The binder covered a long helical stretch of the hepatic lectin-like protein from Engraulis encrasicolus, along with a neighboring patch of strand and loop. Aliphatic side chains lined much of this surface, and aromatic ones clustered at one end.

Target sequence: MRILEANLTDMTQRLESLQVSYDNATVVIRTLEANLTDVQEEAWEKFSDGWKYFNGNYYYFPTDRKTWADSRDACVTMGGHLVIIETQEEQYFLQEQKPDNYCWIGLTDSAKEGEWRWVDNTLLNNNITFWAGSQPDGNDPLGQDCIGLWTFTNTGQLLWDDKYCGLEDIYICEASI

Starting binder sequence: MKKKKKKKKKKEENKEGFKKYILDKAKKLMKNIFDALGNPFDEITYEIALEVIEKKIDKPLKQ

In this 63-residue minibinder, helix 1 ran from the target's F47, Y53 and Y58 down to its V28, while helix 2 lay along target residues A25 to L36. All the structures and binding effects described here were computed, and none was measured. Each round mutated the baseline, meaning the best design up to that point.

## Round 1: G17→N and Y21→F

With G17→N and Y21→F in helix 1, the design came out ahead in the prediction. Glycine had only grazed target F47 and Y53, whereas asparagine packed against F47 and K52 and hydrogen-bonded to the Y53 backbone. Phenylalanine gave up tyrosine's hydrogen bond to target Y58, but kept the ring's packing and also reached I177. Either mutation could have been responsible, and both were carried forward.

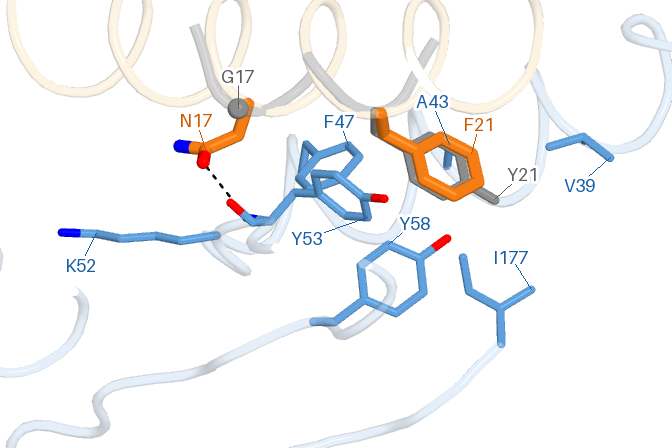
G17→N and Y21→F by target V39, A43, F47, K52, Y53, Y58 and I177, with old side chains gray, new ones orange and target residues blue. Only one of the repeated predictions is pictured each time, with dashes for its possible hydrogen bonds; some don't hold up in repeat predictions, and the text doesn't count them.

## Round 2: T45→P

T45→P, in helix 2, was strongly disfavored by the calculation. Threonine had hydrogen-bonded to the backbone of target S21 and rested against N24 and A25. The mutant could not be placed reliably, so its contacts were unknown. Proline lacks both a hydroxyl and a backbone NH, and may have removed that anchor while distorting the helix.

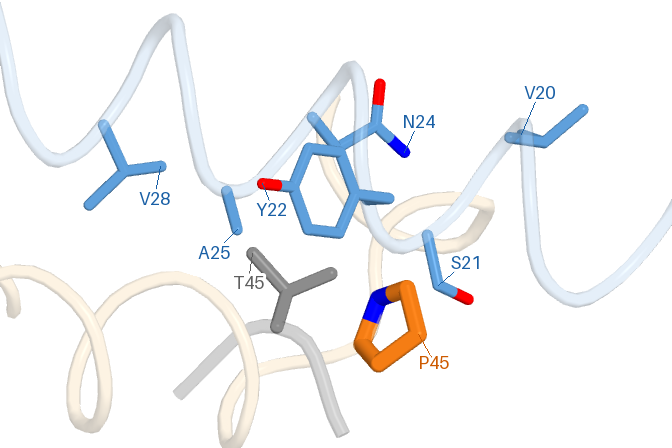
T45→P, overlaid on the baseline's pose, near target V20, S21, Y22, N24, A25 and V28.

## Round 3: I57→V

Predicted binding hardly moved with I57→V in helix 2. Isoleucine had just brushed target Q40, and valine made no consistent contact. A methyl group so peripheral probably contributed little, and the baseline kept I57.

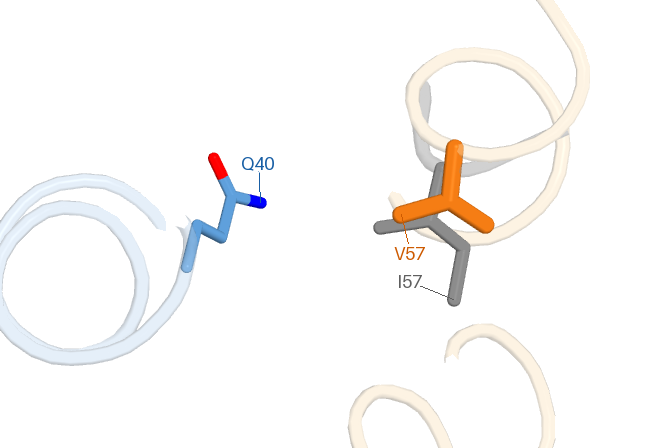
I57→V beside target Q40.

## Round 4: D24→M

D24→M, in helix 1, came out level in the prediction and was not kept. Methionine still lay against target Y53 but lost aspartate's hydrogen bond to it, and binder N17 lost its bond to the Y53 backbone. Those bonds were apparently dispensable here, or were offset by new packing of binder I22 against target V39.

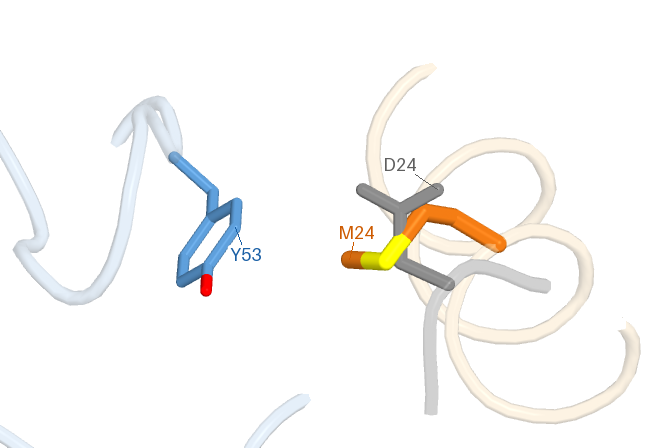
D24→M next to target Y53.

## Round 5: N14→E

The modelled interface deteriorated with N14→E in helix 1. Asparagine had touched target F47 and hydrogen-bonded to its backbone, while glutamate found no lasting partner. Binder N17 also lost its contact with target K52 and its bond to Y53. A longer, charged side chain seemed poorly suited to this aromatic patch.

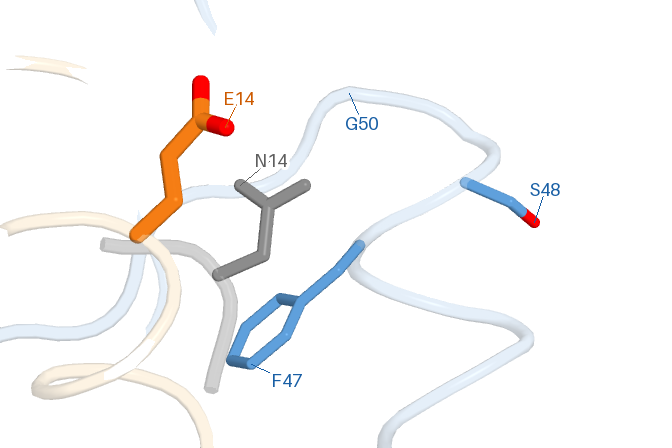
N14→E with target F47, S48 and G50.

## Round 6: N39→L

N39→L, in the loop between the binder's helices, was predicted to improve binding. Asparagine had made no stable contact, but leucine settled against target N24, and nearby binder L37 gained packing with target V27 and V28. The nonpolar side chain plausibly helped the loop and the end of helix 1 cover more of the target helix. L39 joined the baseline.

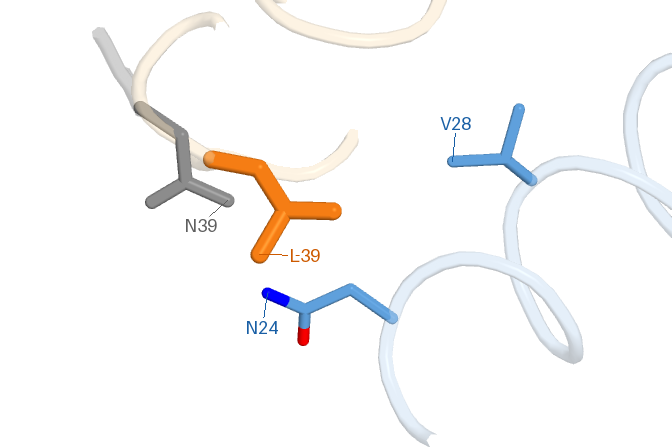
N39→L near target N24 and V28.

## Round 7: N17→Q

The calculation was indifferent to N17→Q. Glutamine preserved the contact with target F47 and the hydrogen bond to the Y53 backbone, though it no longer packed against K52 or Y53. Either amide could apparently do the job, and N17 stayed.

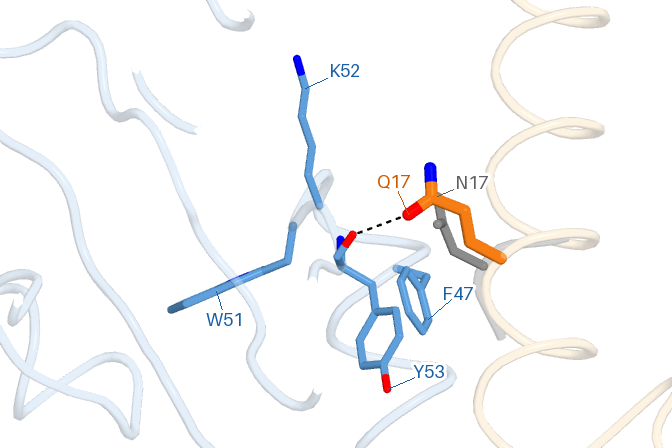
N17→Q among target F47, W51, K52 and Y53.

## Round 8: E13→D and D24→L

Together, E13→D and D24→L in helix 1 had a roughly neutral predicted effect. The shorter acid lost the salt bridge to target K52, and leucine kept none of D24's hold on target Y53. This suggested that neither interaction was essential, although the pairing could have hidden opposing effects. Neither mutation was retained.

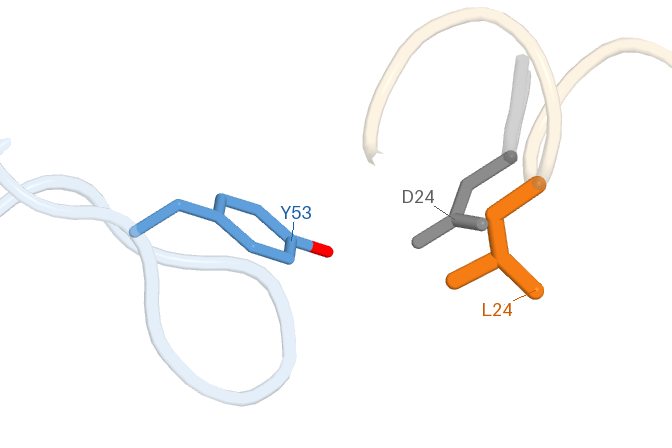
D24→L beside target Y53.

## Round 9: L29→Q

L29→Q, in helix 1, left the modelled interface about as good as before. Leucine had leaned on target L32 and L36, whereas glutamine touched and hydrogen-bonded to N35. Exchanging hydrophobic packing for a polar contact looked like an even trade, and the baseline kept leucine.

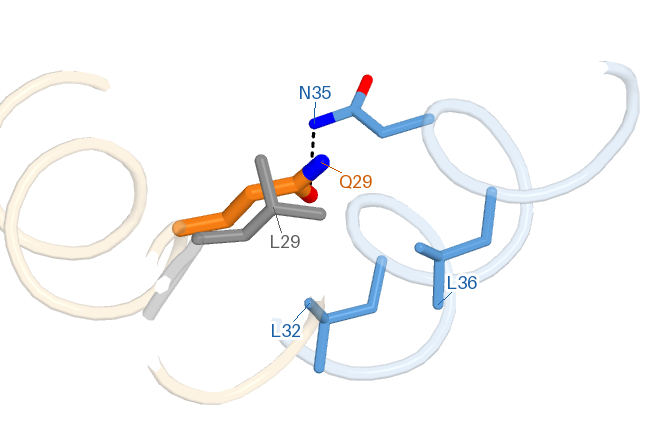
L29→Q with target L32, N35 and L36.

## Round 10: N14→A

N14→A came out far ahead in the prediction. Alanine gave up the hydrogen bond to the target's F47 backbone but nestled against both W44 and F47, and binder K15 also reached W44. A small, helix-favoring side chain probably let helix 1 sit more snugly against these rings. The gain came despite loss of the salt bridge between binder E13 and target K52, and A14 entered the baseline.

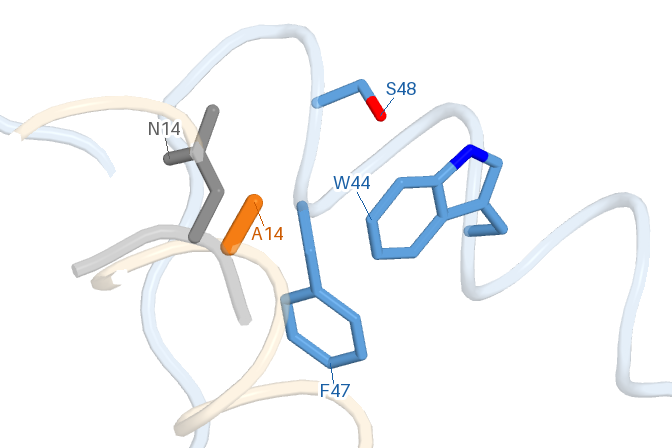
N14→A by target W44, F47 and S48.

## Round 11: N17→Y and A26→I

The predicted effect of N17→Y with A26→I, both in helix 1, was negative. Tyrosine lay against target F47, K52 and Y53 without asparagine's backbone hydrogen bond, and isoleucine pressed on target L32, which alanine had only skimmed. Meanwhile, binder A14 lost touch with target W44 and F47. Added bulk may have shifted the helix, but the blame could not be assigned to either mutation.

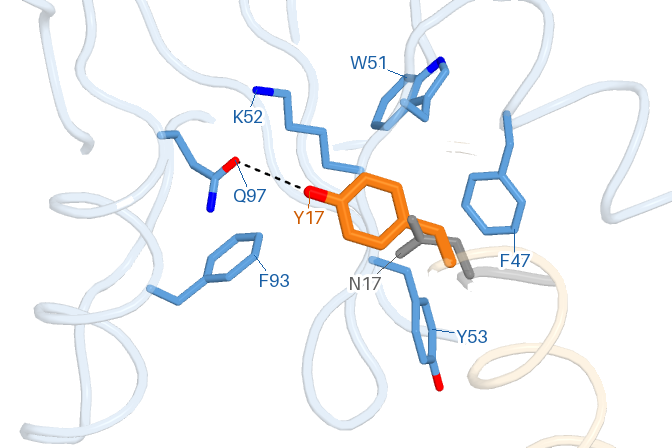
N17→Y among target F47, W51, K52, Y53, F93 and Q97.

## Round 12: D24→I

D24→I was predicted to impair binding. Isoleucine lost aspartate's packing and hydrogen bond with target Y53. Binder A14 also parted from target W44, and binder N17 from K52 and the Y53 backbone. Since methionine and leucine (the latter in a pair) had been tolerated, losing the acid was an unlikely explanation by itself. Isoleucine's β-branching, or a less forgiving fit in the A14 baseline, might have mattered.

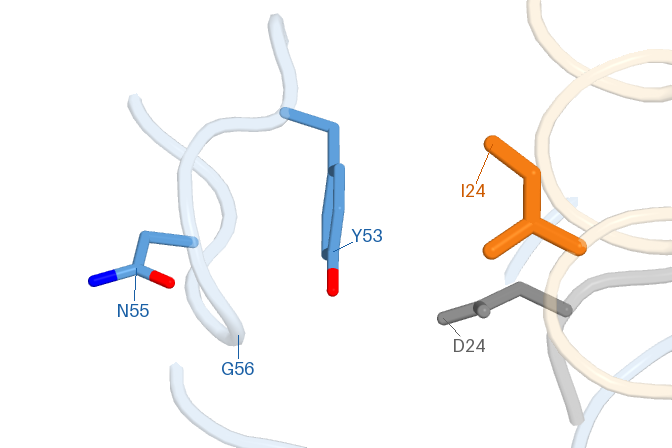
D24→I near target Y53, N55 and G56.

## Round 13: F21→M

With F21→M, the design fell behind in the prediction. The ring had spanned target V39, A43, F47 and Y53, while methionine reached Y58 but let go of V39 and F47. A new salt bridge from binder K25 to target E42 did not make up the difference. The flexible chain presumably filled this site less well than a flat ring.

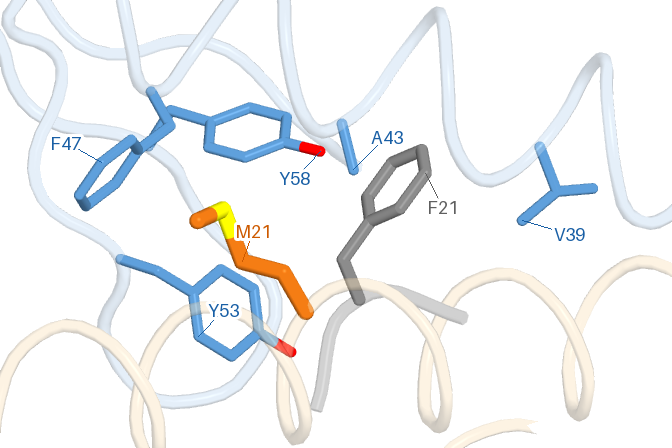
F21→M with target V39, A43, F47, Y53 and Y58.

## Round 14: K10→S and A49→D

Combining K10→S in helix 1 with A49→D in helix 2 made the modelled interface deteriorate sharply. Lysine had scarcely reached target S48, alanine had sat against V28, and neither replacement held a contact. Binder M30 and I33 also lost target L32. A carboxylate facing a hydrophobic surface was the likelier culprit, though neither mutation was tried alone.

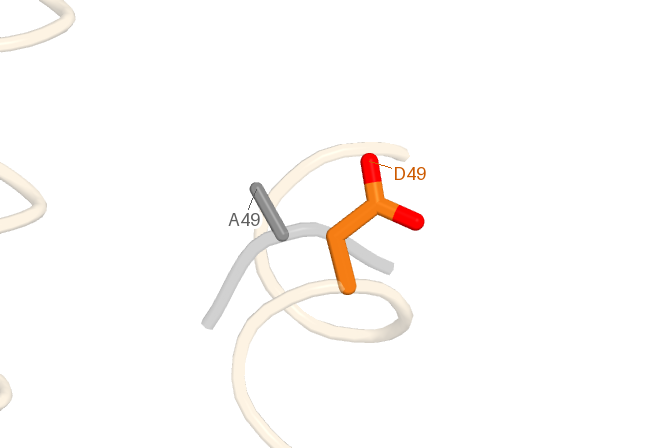
A49→D, with the old binder overlaid on the new pose and no target residue near enough to draw.

## Round 15: A14→L

The calculation heavily disfavored A14→L. Leucine still met target W44 and F47 and added S48, but binder K15 lost W44, and binder N17 lost K52 and its bond to the Y53 backbone. The larger side chain seemed to act as a wedge, gaining contact at its neighbors' expense.

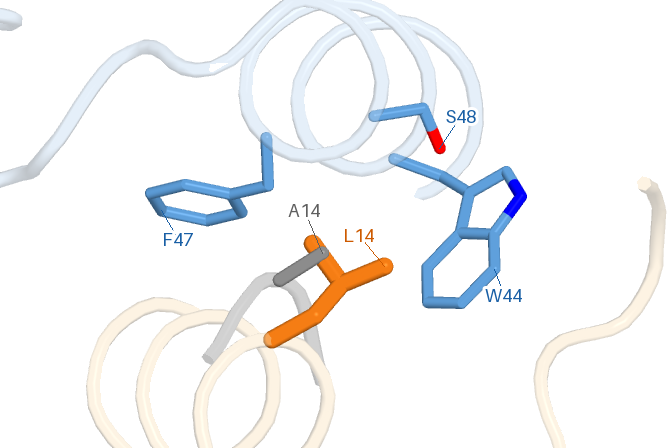
A14→L beside target W44, F47 and S48.

## Round 16: F21→H and A26→R

F21→H with A26→R came out far behind in the prediction. Phenylalanine had occupied the site between target V39 and Y53, and alanine had sat at the fringe of L32 and L36. No dependable binding arrangement emerged, so new contacts could not explain the result. Both mutations put polar groups near hydrophobic surface, and either might have been harmful.

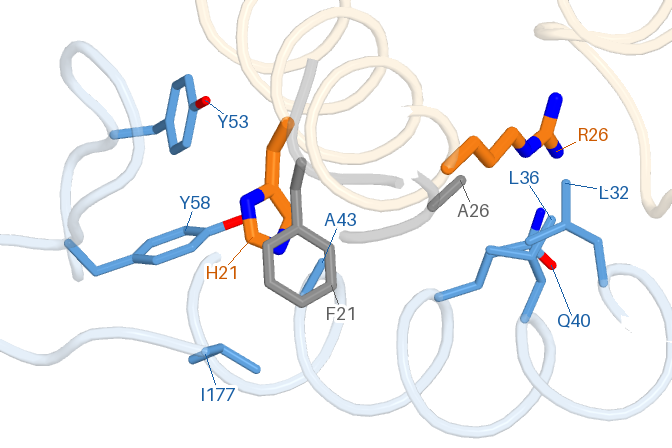
F21→H and A26→R with target L32, L36, Q40, A43, Y53, Y58 and I177.

## The final design and what the predictions favored

The best design was the baseline from round 10, carrying N14→A, G17→N, Y21→F and N39→L. It came out far ahead of the starting design in the prediction, and its interface was modelled with confidence.

Final binder sequence: MKKKKKKKKKKEEAKENFKKFILDKAKKLMKNIFDALGLPFDEITYEIALEVIEKKIDKPLKQ

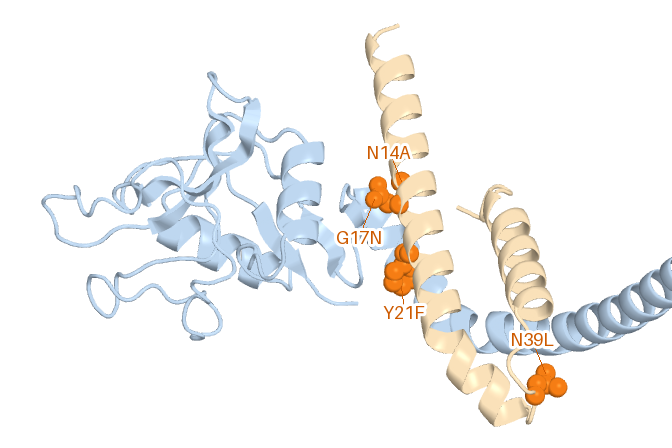
The whole final complex, with the target pale blue, the binder pale orange and side chains that differ from the start as orange spheres.

At the target's aromatic patch (W44, F47 and Y53), the predictions favored a small alanine at binder position 14, an amide at 17 able to reach the Y53 backbone, and a hydrophobic ring at 21. Binder F18 also packed extensively there, though it was never varied.

Along the target helix, they favored nonpolar coverage, with binder M30, I33, L37, A49 and I53 against the V28 and L32 face, and a leucine at binder position 39 against target N24. Binder T45 supplied a hydrogen bond to the target's S21 backbone. Binder positions 13, 29 and 57 tolerated the replacements tried, and 24 accepted some but not isoleucine.

The calculation argued against glutamate or leucine at binder position 14, methionine at 21 and proline at 45. Less certainly, because they came in pairs, it also argued against added bulk at 17 and 26, histidine at 21, and charge at 26 or 49. Overall, predicted binding appeared to depend more on a close fit of the helices than on any single salt bridge or hydrogen bond.